How do you grip a helix that mixes acidic side chains with greasy ones? That is the problem at this site on HI_0925, an uncharacterized protein from Haemophilus influenzae. Covering nonpolar surface is generally favorable, but the glutamates beside it give up their water reluctantly unless they are offered polar partners.

Here is the target: MQPYEKYLKLNSQKLRADQTDTERKLWQRINRDQLLGFRFNRQKPLLSYIVDFYCAKTKLIIELDGSQHYKPDYQEKDALRDAELNSLGFTVMRFSNDEVMREIEAVVEQIYLFLENVRTD

And here is our starting binder, a nanobody: QVQLVETGGGLVQPGGSLRLSCTASGFTISSYAMNWVRQAPGKGLEWLSLIGRYGDFTSYADSVKGRFTISRDNAKNTLYLQMNSLQPDDTAVYFCARTAVNIGGGPRRNYDHWGQGTQVTVSS

Backbone model:
Amino acid sequence: MQPYEKYLKLNSQKLRADQTDTERKLWQRINRDQLLGFRFNRQKPLLSYIVDFYCAKTKLIIELDGSQHYKPDYQEKDALRDAELNSLGFTVMRFSNDEVMREIEAVVEQIYLFLENVRTD
Amino acid sequence: QVQLVETGGGLVQPGGSLRLSCTASGFTISSYAMNWVRQAPGKGLEWLSLIGRYGDFTSYADSVKGRFTISRDNAKNTLYLQMNSLQPDDTAVYFCARTAVNIGGGPRRNYDHWGQGTQVTVSS
Repeated sequence: MQPYEKYLKLNSQKLRADQTDTERKLWQRINRDQLLGFRFNRQKPLLSYIVDFYCAKTKLIIELDGSQHYKPDYQEKDALRDAELNSLGFTVMRFSNDEVMREIEAVVEQIYLFLENVRTD
Repeated sequence: QVQLVETGGGLVQPGGSLRLSCTASGFTISSYAMNWVRQAPGKGLEWLSLIGRYGDFTSYADSVKGRFTISRDNAKNTLYLQMNSLQPDDTAVYFCARTAVNIGGGPRRNYDHWGQGTQVTVSS
């Protein structure tokens, strides 16, 4: 492996690890079809976006917002993105890192309530 | 016309048990997740428990886990709370509440209809 390729691989692995604690905590609660039998995928490419979690059967997108992000226009860009996804039939649920880390049971509960509500009656 | 009516409150000794009921009218509870919430004297609202519309998902606040059991009878349009090992700090008005799903995300529980509450008093 060339030194440049090793550097890129190590940086990618570090960035993935720094991003993964919150993602892993939620994934452990929704993976393996454990919420009402629905399948979730991680890091799903969708339109021009990569979404954190996606359930294809219900068109549910779950996004985890990092606590490190402070940008004045970040909320406006999220709103435009979410509106585009909503117009195509997707639902976007957002949780902060603090919410996932401090209130995981409430986060899972909200996802469960959505899945239960859109499940065929 | 949506109504939720709680019954079953009363005075009980420490260590005792009560079963609360919440009967719904104007809607069918089988279409909603349902909650129990309480308000102790001079305090804010405390969420206690949630049950999913099919009864296969339950969630409890740490303060009541192991002592309280939520259940539902969709055929009777009724929600229940079995309260065991009651202590004086369980003294409160107990409400049932209908879940409003928070599609936008966040962990906050939302309710669109409430009962008038039933008083539970735990004292010797």

Every structure and outcome we will discuss is a computed prediction, and none comes from a binding experiment. Residues are numbered sequentially along each chain, without an antibody scheme.

At the start, the binder's CDR2 loop lies against the target helix carrying Glu109, Tyr112, Leu113 and Glu116, while CDR3 reaches from that helix to the strand at the target's Arg94. Each mutant is made from the best design so far, which we call the parent, and is compared with it.

## Mutant 1: position 107

We begin in CDR3 with proline 107 to leucine, which ranks about level with the parent and is not kept. The proline rests against the target's Glu99, Glu103 and Ala106. Leucine retains those neighbors and also reaches the target's Phe95 and Val107. That is a sensible hydrophobic match, yet the extra contact brings no clear advantage here.

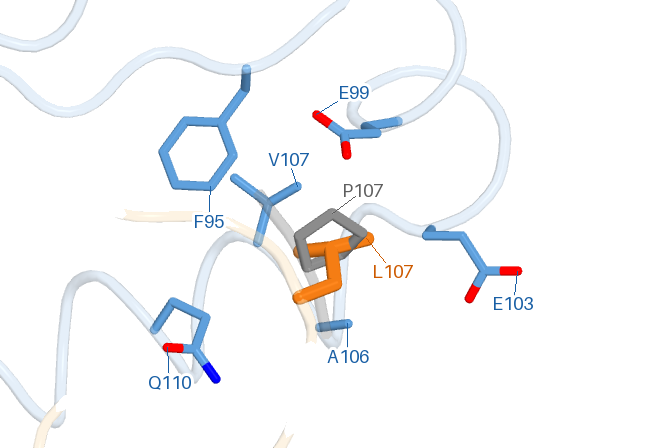
Proline 107 (gray, the old side chain) to leucine (orange, the new one), with target residues in blue, including Phe95, Glu99, Ala106 and Val107. The close-ups each come from a single predicted structure, whose polar contacts are dashed; the text counts only contacts that most of the models share.

## Mutant 2: position 53

Over in CDR2, arginine 53 to serine ranks lower. The arginine lies against the target's Glu116, hydrogen bonding to it through its own backbone and reaching the glutamate's backbone with its side chain. The serine mutant cannot be placed reliably, but we can infer that so short a side chain would struggle to do the same job.

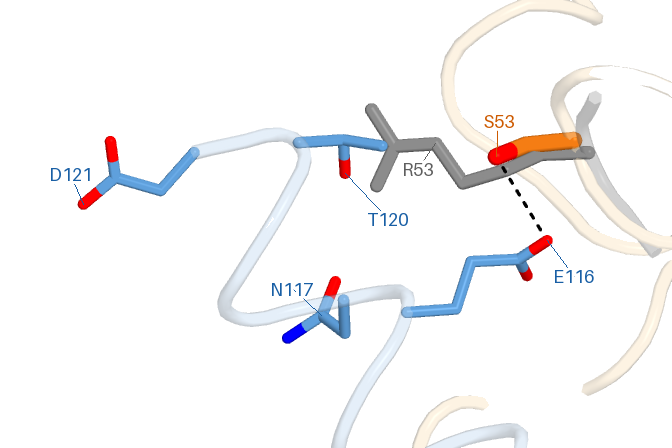
Arginine 53 to serine, with the target's Glu116, Asn117, Thr120 and Asp121.

## Mutant 3: position 101

Changing valine 101 to lysine lowers the ranking. In the parent, this CDR3 valine sits against the target's Asn117. Lysine replaces a compact, branched group with a long, charged one, but the resulting complex is too uncertain to tell us why that hurts.

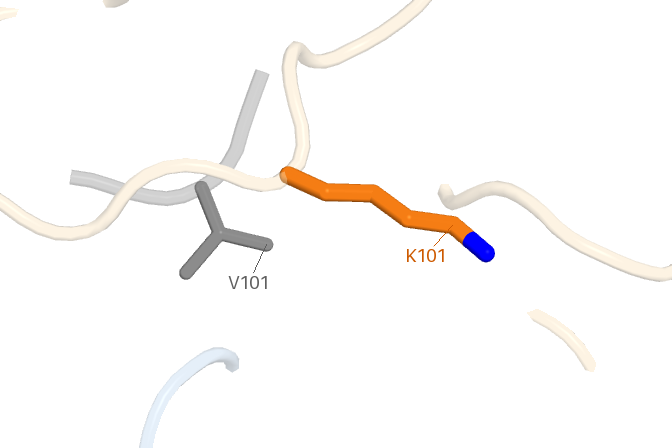
Valine 101 to lysine, with the parent overlaid on the mutant's pose and no target residue near enough to draw.

## Mutant 4: positions 56, 100, 104 and 105

This mutant combines aspartate 56 to glycine, alanine 100 to serine, glycine 104 to serine and glycine 105 to isoleucine. It ranks lower. The parent's Asp56 hydrogen bonds to the target's Tyr112, although it lies near the like charge of the target's Glu116. The binder's Ala100 has no steady partner, and both glycines only graze the target around Met93 and Arg94. With no dependable structure for the mutant, we cannot divide the blame.

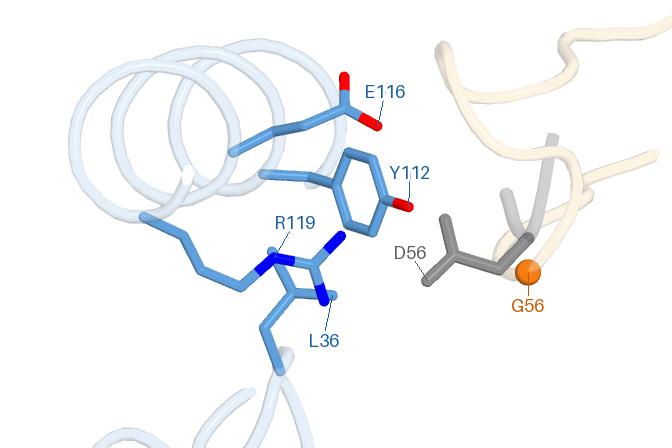
Aspartate 56 to glycine, with the target's Leu36, Tyr112, Glu116 and Arg119.

## Mutant 5: position 53

Arginine 53 to phenylalanine ranks below the parent. A phenyl ring offers bulk, but it cannot donate arginine's hydrogen bond to the backbone of the target's Glu116, and the mutant's placement is doubtful. Taken with the serine result, this suggests that the position needs both reach and polarity.

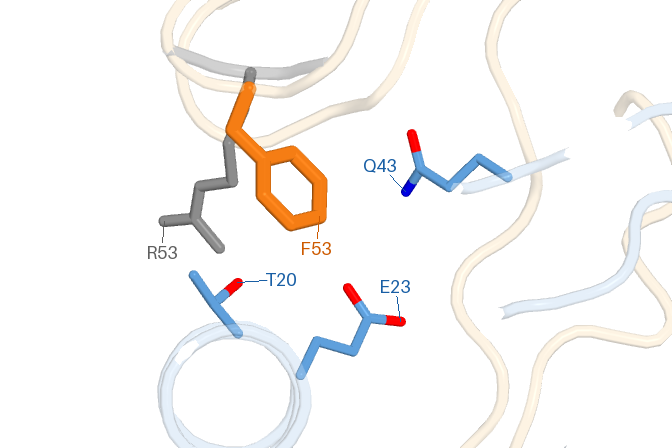
Arginine 53 to phenylalanine, with the parent overlaid on the mutant's pose, near the target's Thr20, Glu23 and Gln43.

## Mutant 6: position 107

With proline 107 to phenylalanine, the design ranks lower. Proline's fit against the target's Glu99, Glu103 and Ala106 gives way to an unsettled complex. Since leucine is tolerated, the likely difficulty is the size and rigidity of the aromatic ring.

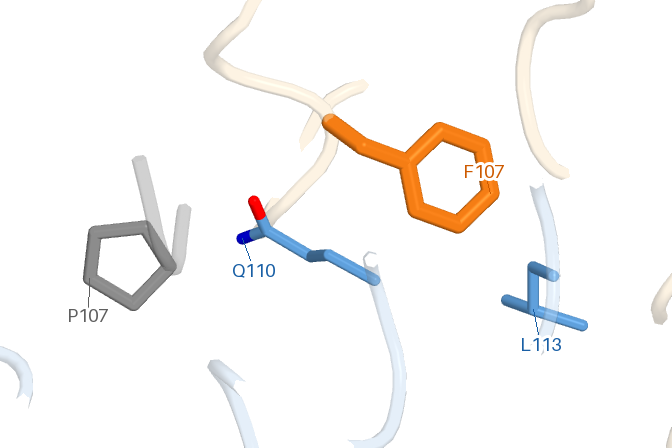
Proline 107 to phenylalanine, with the parent superimposed on the mutant's pose, beside the target's Gln110 and Leu113.

## Mutant 7: position 104

Now take glycine 104 to serine by itself: it ranks lower. The glycine only brushes the target's Val92, Met93 and Arg94, and the serine mutant has no trustworthy placement. Contacts explain little here, so the cause may lie in the shapes the loop can adopt.

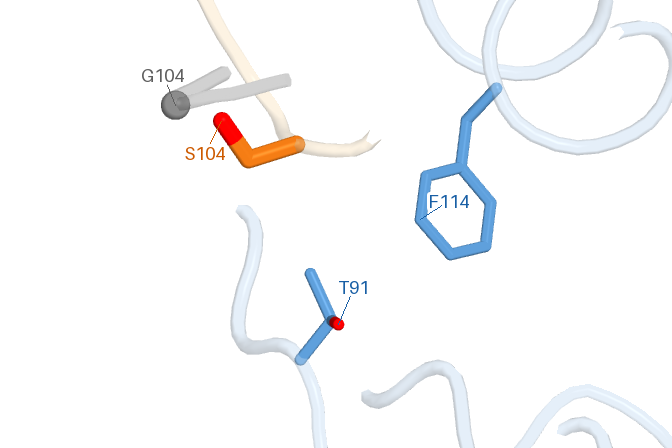
Glycine 104 to serine, with the parent overlaid on the mutant's pose, near the target's Thr91 and Phe114.

## Mutant 8: positions 55, 56, 99 and 101

Glycine 55 to glutamate, aspartate 56 to glycine, threonine 99 to valine and valine 101 to leucine together rank lower. The parent's Gly55 has no steady partner, while its Asp56, Thr99 and Val101 meet the target's Tyr112, Leu113 and Asn117, respectively. Much of the contact along the helix changes at once, and the uncertain model singles out no culprit. Our parent is still the starting design.

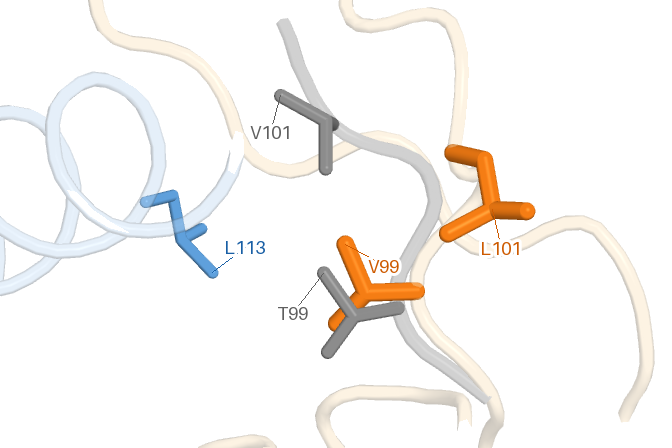
Valine 101 to leucine and threonine 99 to valine, with the parent overlaid on the mutant's pose, beside the target's Leu113.

## Mutant 9: position 109

Arginine 109 to lysine gives a lower ranking. The binder's arginine forms a salt bridge with the target's Glu109, whereas the lysine mutant finds no convincing arrangement. Charge is preserved, so what is missing is probably the reach or geometry of arginine's guanidinium group, which pairs neatly with a carboxylate.

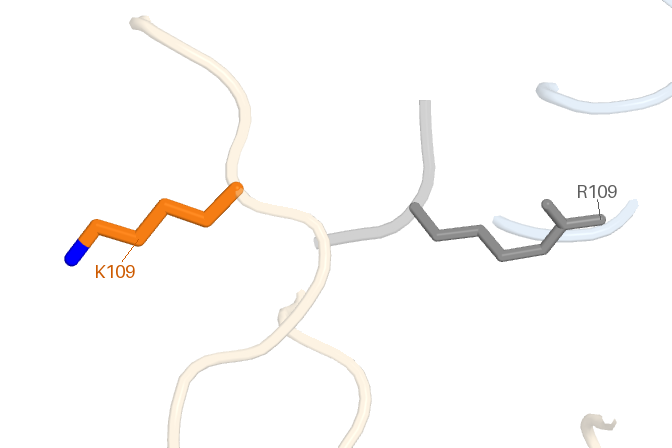
Arginine 109 to lysine, with the parent superimposed on the mutant's pose and no target residue within drawing range.

## Mutant 10: positions 57, 101, 104 and 107

Here we have phenylalanine 57 to tyrosine, valine 101 to lysine, glycine 104 to proline and proline 107 to leucine. The mutant ranks higher, and all four mutations pass into the new parent.

The binder's Tyr57 lies against the target's Glu109 and Tyr112, as phenylalanine does. Its Lys101 trades valine's packing for a backbone hydrogen bond to the target's Asn117. At binder position 104, light contact shifts from around the target's Arg94 to its Gln110, and the binder's Leu107 again extends to the target's Phe95 and Val107.

Notice that the lysine alone ranks lower and the leucine alone is neutral. Perhaps moving the proline reshapes CDR3 to suit them, but no single mutation can claim the credit.

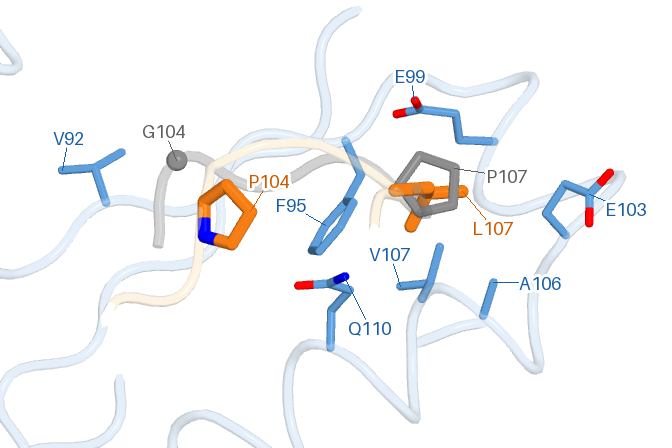
Proline 107 to leucine and glycine 104 to proline, with target residues including Val92, Phe95, Val107 and Gln110.

## Mutant 11: position 33

In CDR1, alanine 33 to histidine ranks lower. Alanine scarcely meets the target's Leu113 and Glu116, while histidine packs against and hydrogen bonds to both, as well as the target's Asn117. Other bonds appear too, but the binder's Arg53 loses its backbone bond to the target's Glu116, and the binder's Asp56 lets go of the target's Tyr112. The larger residue may be gaining its contacts at CDR2's expense.

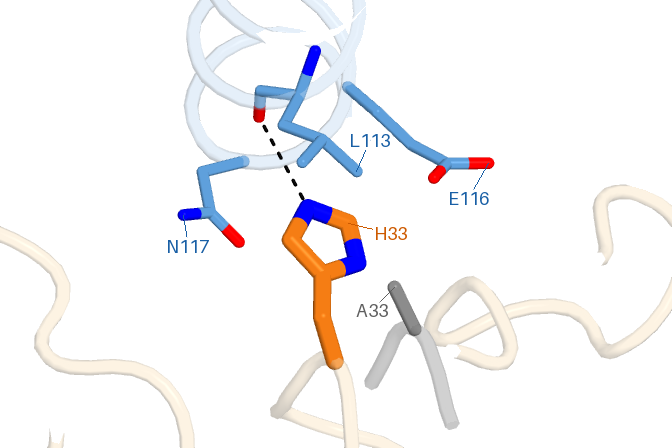
Alanine 33 to histidine, with the target's Leu113, Glu116 and Asn117.

## Mutant 12: position 107

Leucine 107 to phenylalanine ranks far lower. Leucine nestles among the target's Phe95, Ala106 and Val107, flanked by Glu99 and Glu103, and with phenylalanine the predicted complex becomes unreliable. The ring has now fared poorly in two backgrounds, which suggests a patch better shaped for a branched aliphatic group.

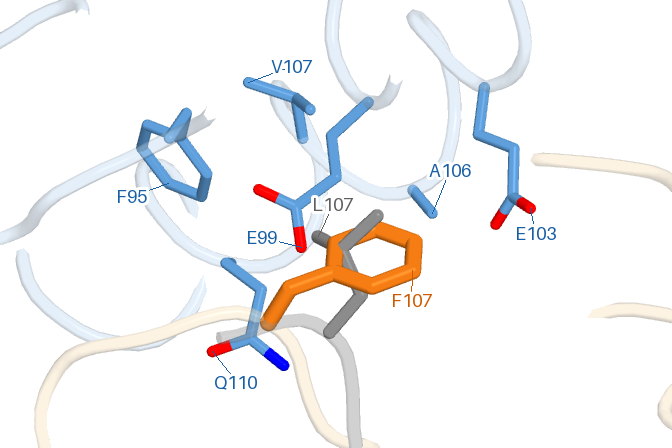
Leucine 107 to phenylalanine, with target residues including Phe95, Glu99, Glu103 and Val107.

## Mutant 13: position 55

On its own, glycine 55 to glutamate ranks slightly higher and is carried forward. Neither residue makes steady contact with the target. Elsewhere, the backbone of the binder's Gly106 gains a hydrogen bond to the target's Gln110, while the binder's Asp56 loses its bond to the target's Tyr112. That exchange does not clearly explain the small gain.

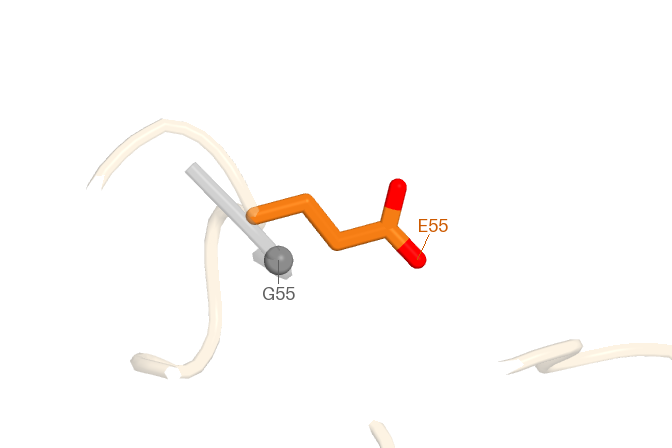
Glycine 55 to glutamate, with no target residue close enough to show.

## Mutant 14: position 54

The ranking is lower for tyrosine 54 to asparagine. Tyrosine leans on the target's Glu116 and Arg119, whereas asparagine only skims them and the target's Tyr112. The binder's Arg53 and Lys101 gain salt bridges to the target's terminal Asp121, but these apparently fail to make up for the lost packing.

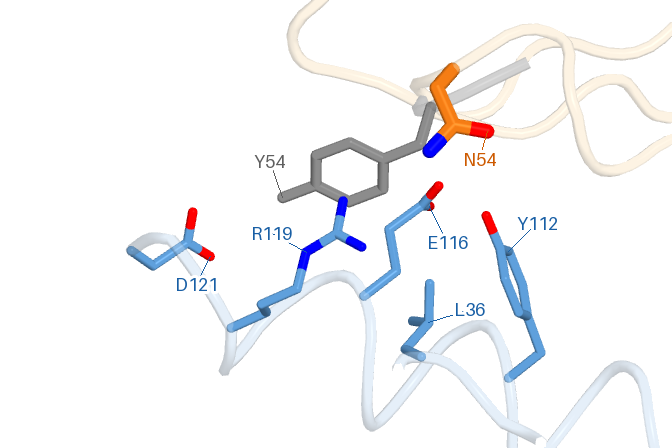
Tyrosine 54 to asparagine, with target residues including Tyr112, Glu116, Arg119 and Asp121.

## Mutant 15: position 33

Alanine 33 to histidine returns, now in a parent carrying Glu55, and ranks far lower. Alanine again sits lightly by the target's Leu113 and Glu116, but this time the histidine mutant has no credible placement. Both results are consistent with there being little spare room here.

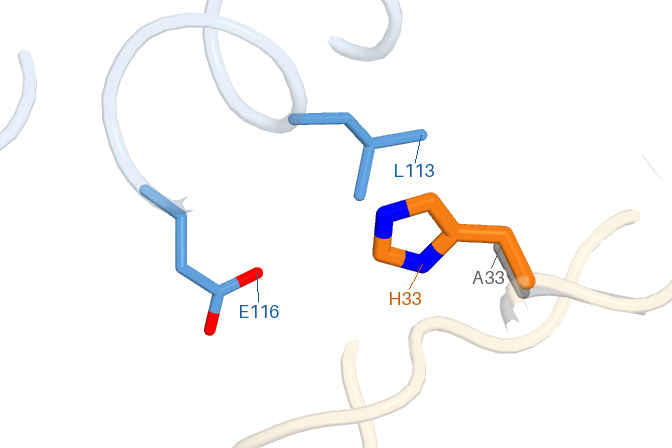
Alanine 33 to histidine, with the parent overlaid on the mutant's pose, beside the target's Leu113 and Glu116.

## Mutant 16: position 101

Lysine 101 to aspartate, a charge reversal, ranks lower. A side-chain hydrogen bond to the target's Asn117 replaces the backbone one, and CDR2 gains polar contacts. However, the binder's Ile103 no longer rests on the target's Phe114. Losing that hydrophobic contact plausibly outweighs the additions.

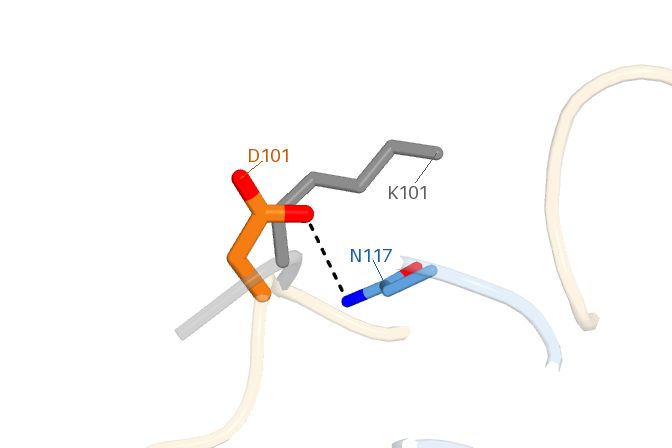
Lysine 101 to aspartate, with the target's Asn117.

## Mutant 17: position 56

Aspartate 56 to phenylalanine leaves the ranking essentially unchanged, so the parent stays. By now the aspartate only grazes the target's Tyr112, and phenylalanine does little more, brushing it and the target's Leu36. The binder's Arg53 and Tyr54 pick up polar contacts, including with the target's Asp121, without evident benefit.

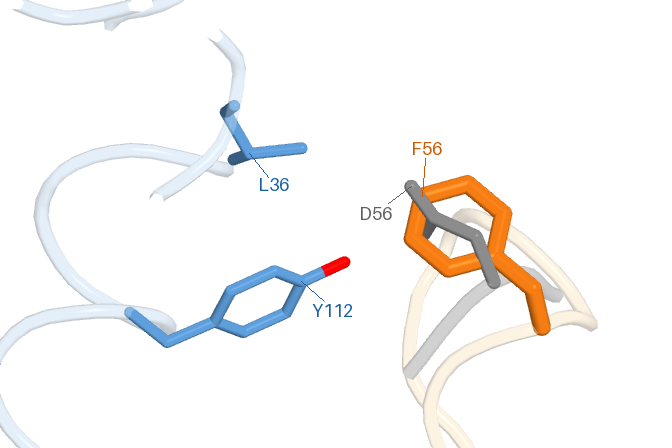
Aspartate 56 to phenylalanine, with the target's Leu36 and Tyr112.

## Mutant 18: position 54

With tyrosine 54 to leucine, the design ranks higher, and the mutation is kept. Leucine preserves the packing against the target's Glu116 and Arg119, and its backbone now hydrogen bonds to the target's Tyr112 and Glu116. Farther away, the binder's Tyr57 and Gly106 gain hydrogen bonds to the target's Glu109 and Arg94, respectively, and the binder's Ile103 settles against the target's Gln110. Leucine may let the loop seat more closely than tyrosine does, while supplying nonpolar surface that asparagine lacks.

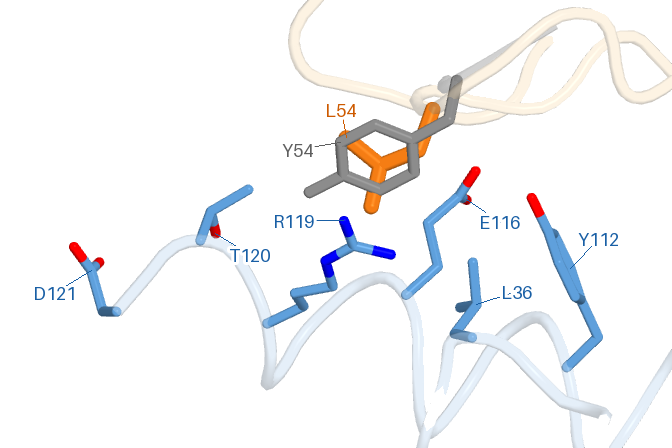
Tyrosine 54 to leucine, with target residues including Leu36, Tyr112, Glu116 and Arg119.

## What this target wants

That last mutant is the best design overall: QVQLVETGGGLVQPGGSLRLSCTASGFTISSYAMNWVRQAPGKGLEWLSLIGRLEDYTSYADSVKGRFTISRDNAKNTLYLQMNSLQPDDTAVYFCARTAKNIPGGLRRNYDHWGQGTQVTVSS

It differs from the start by Leu54, Glu55, Tyr57, Lys101, Pro104 and Leu107. It ranks far higher than the starting design, although its predicted interface is only moderately confident.

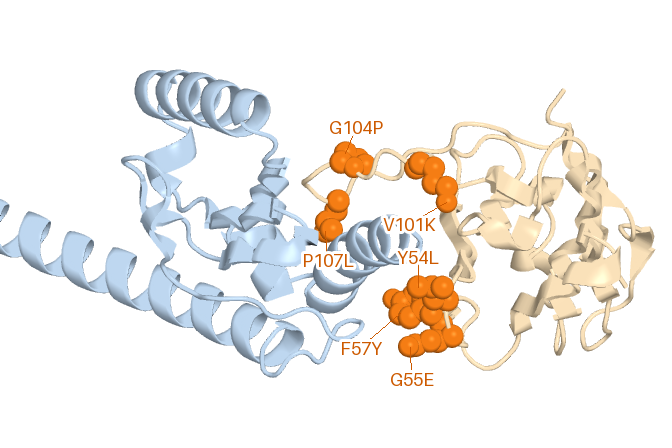
The whole final complex, with the target in pale blue, the binder in pale orange and side chains changed from the start as orange spheres.

So what should we take away? Along the target helix, the predictions favor arginine at binder position 53, engaging the target's Glu116, and at binder position 109, pairing with the target's Glu109. The hydroxyl-bearing Tyr57 and Ser59 of the binder also hydrogen bond to that second glutamate. The binder's Glu55 forms a salt bridge with the target's Arg119 in the final model, although that contact is absent when the mutation first appears.

For packing, the predictions favor medium-sized aliphatic side chains: leucine at binder position 54, Ile103 against the target's Leu113 and Phe114, and, alongside its companion mutations, the binder's Leu107 at the patch around the target's Phe95. Backbone bonds carry much of the rest, joining the binder's Lys101, Pro104 and Gly106 to the target's Asn117, Gln110 and Arg94, respectively.

On the binder, the predictions disfavor phenylalanine at 107, histidine in place of the small alanine at 33, asparagine at 54, aspartate at 101, serine at 104 and every tested replacement of Arg53 or Arg109. Extra polar contacts do not reliably raise the ranking, so judge each mutation by what happens across the whole interface, in the parent that will carry it.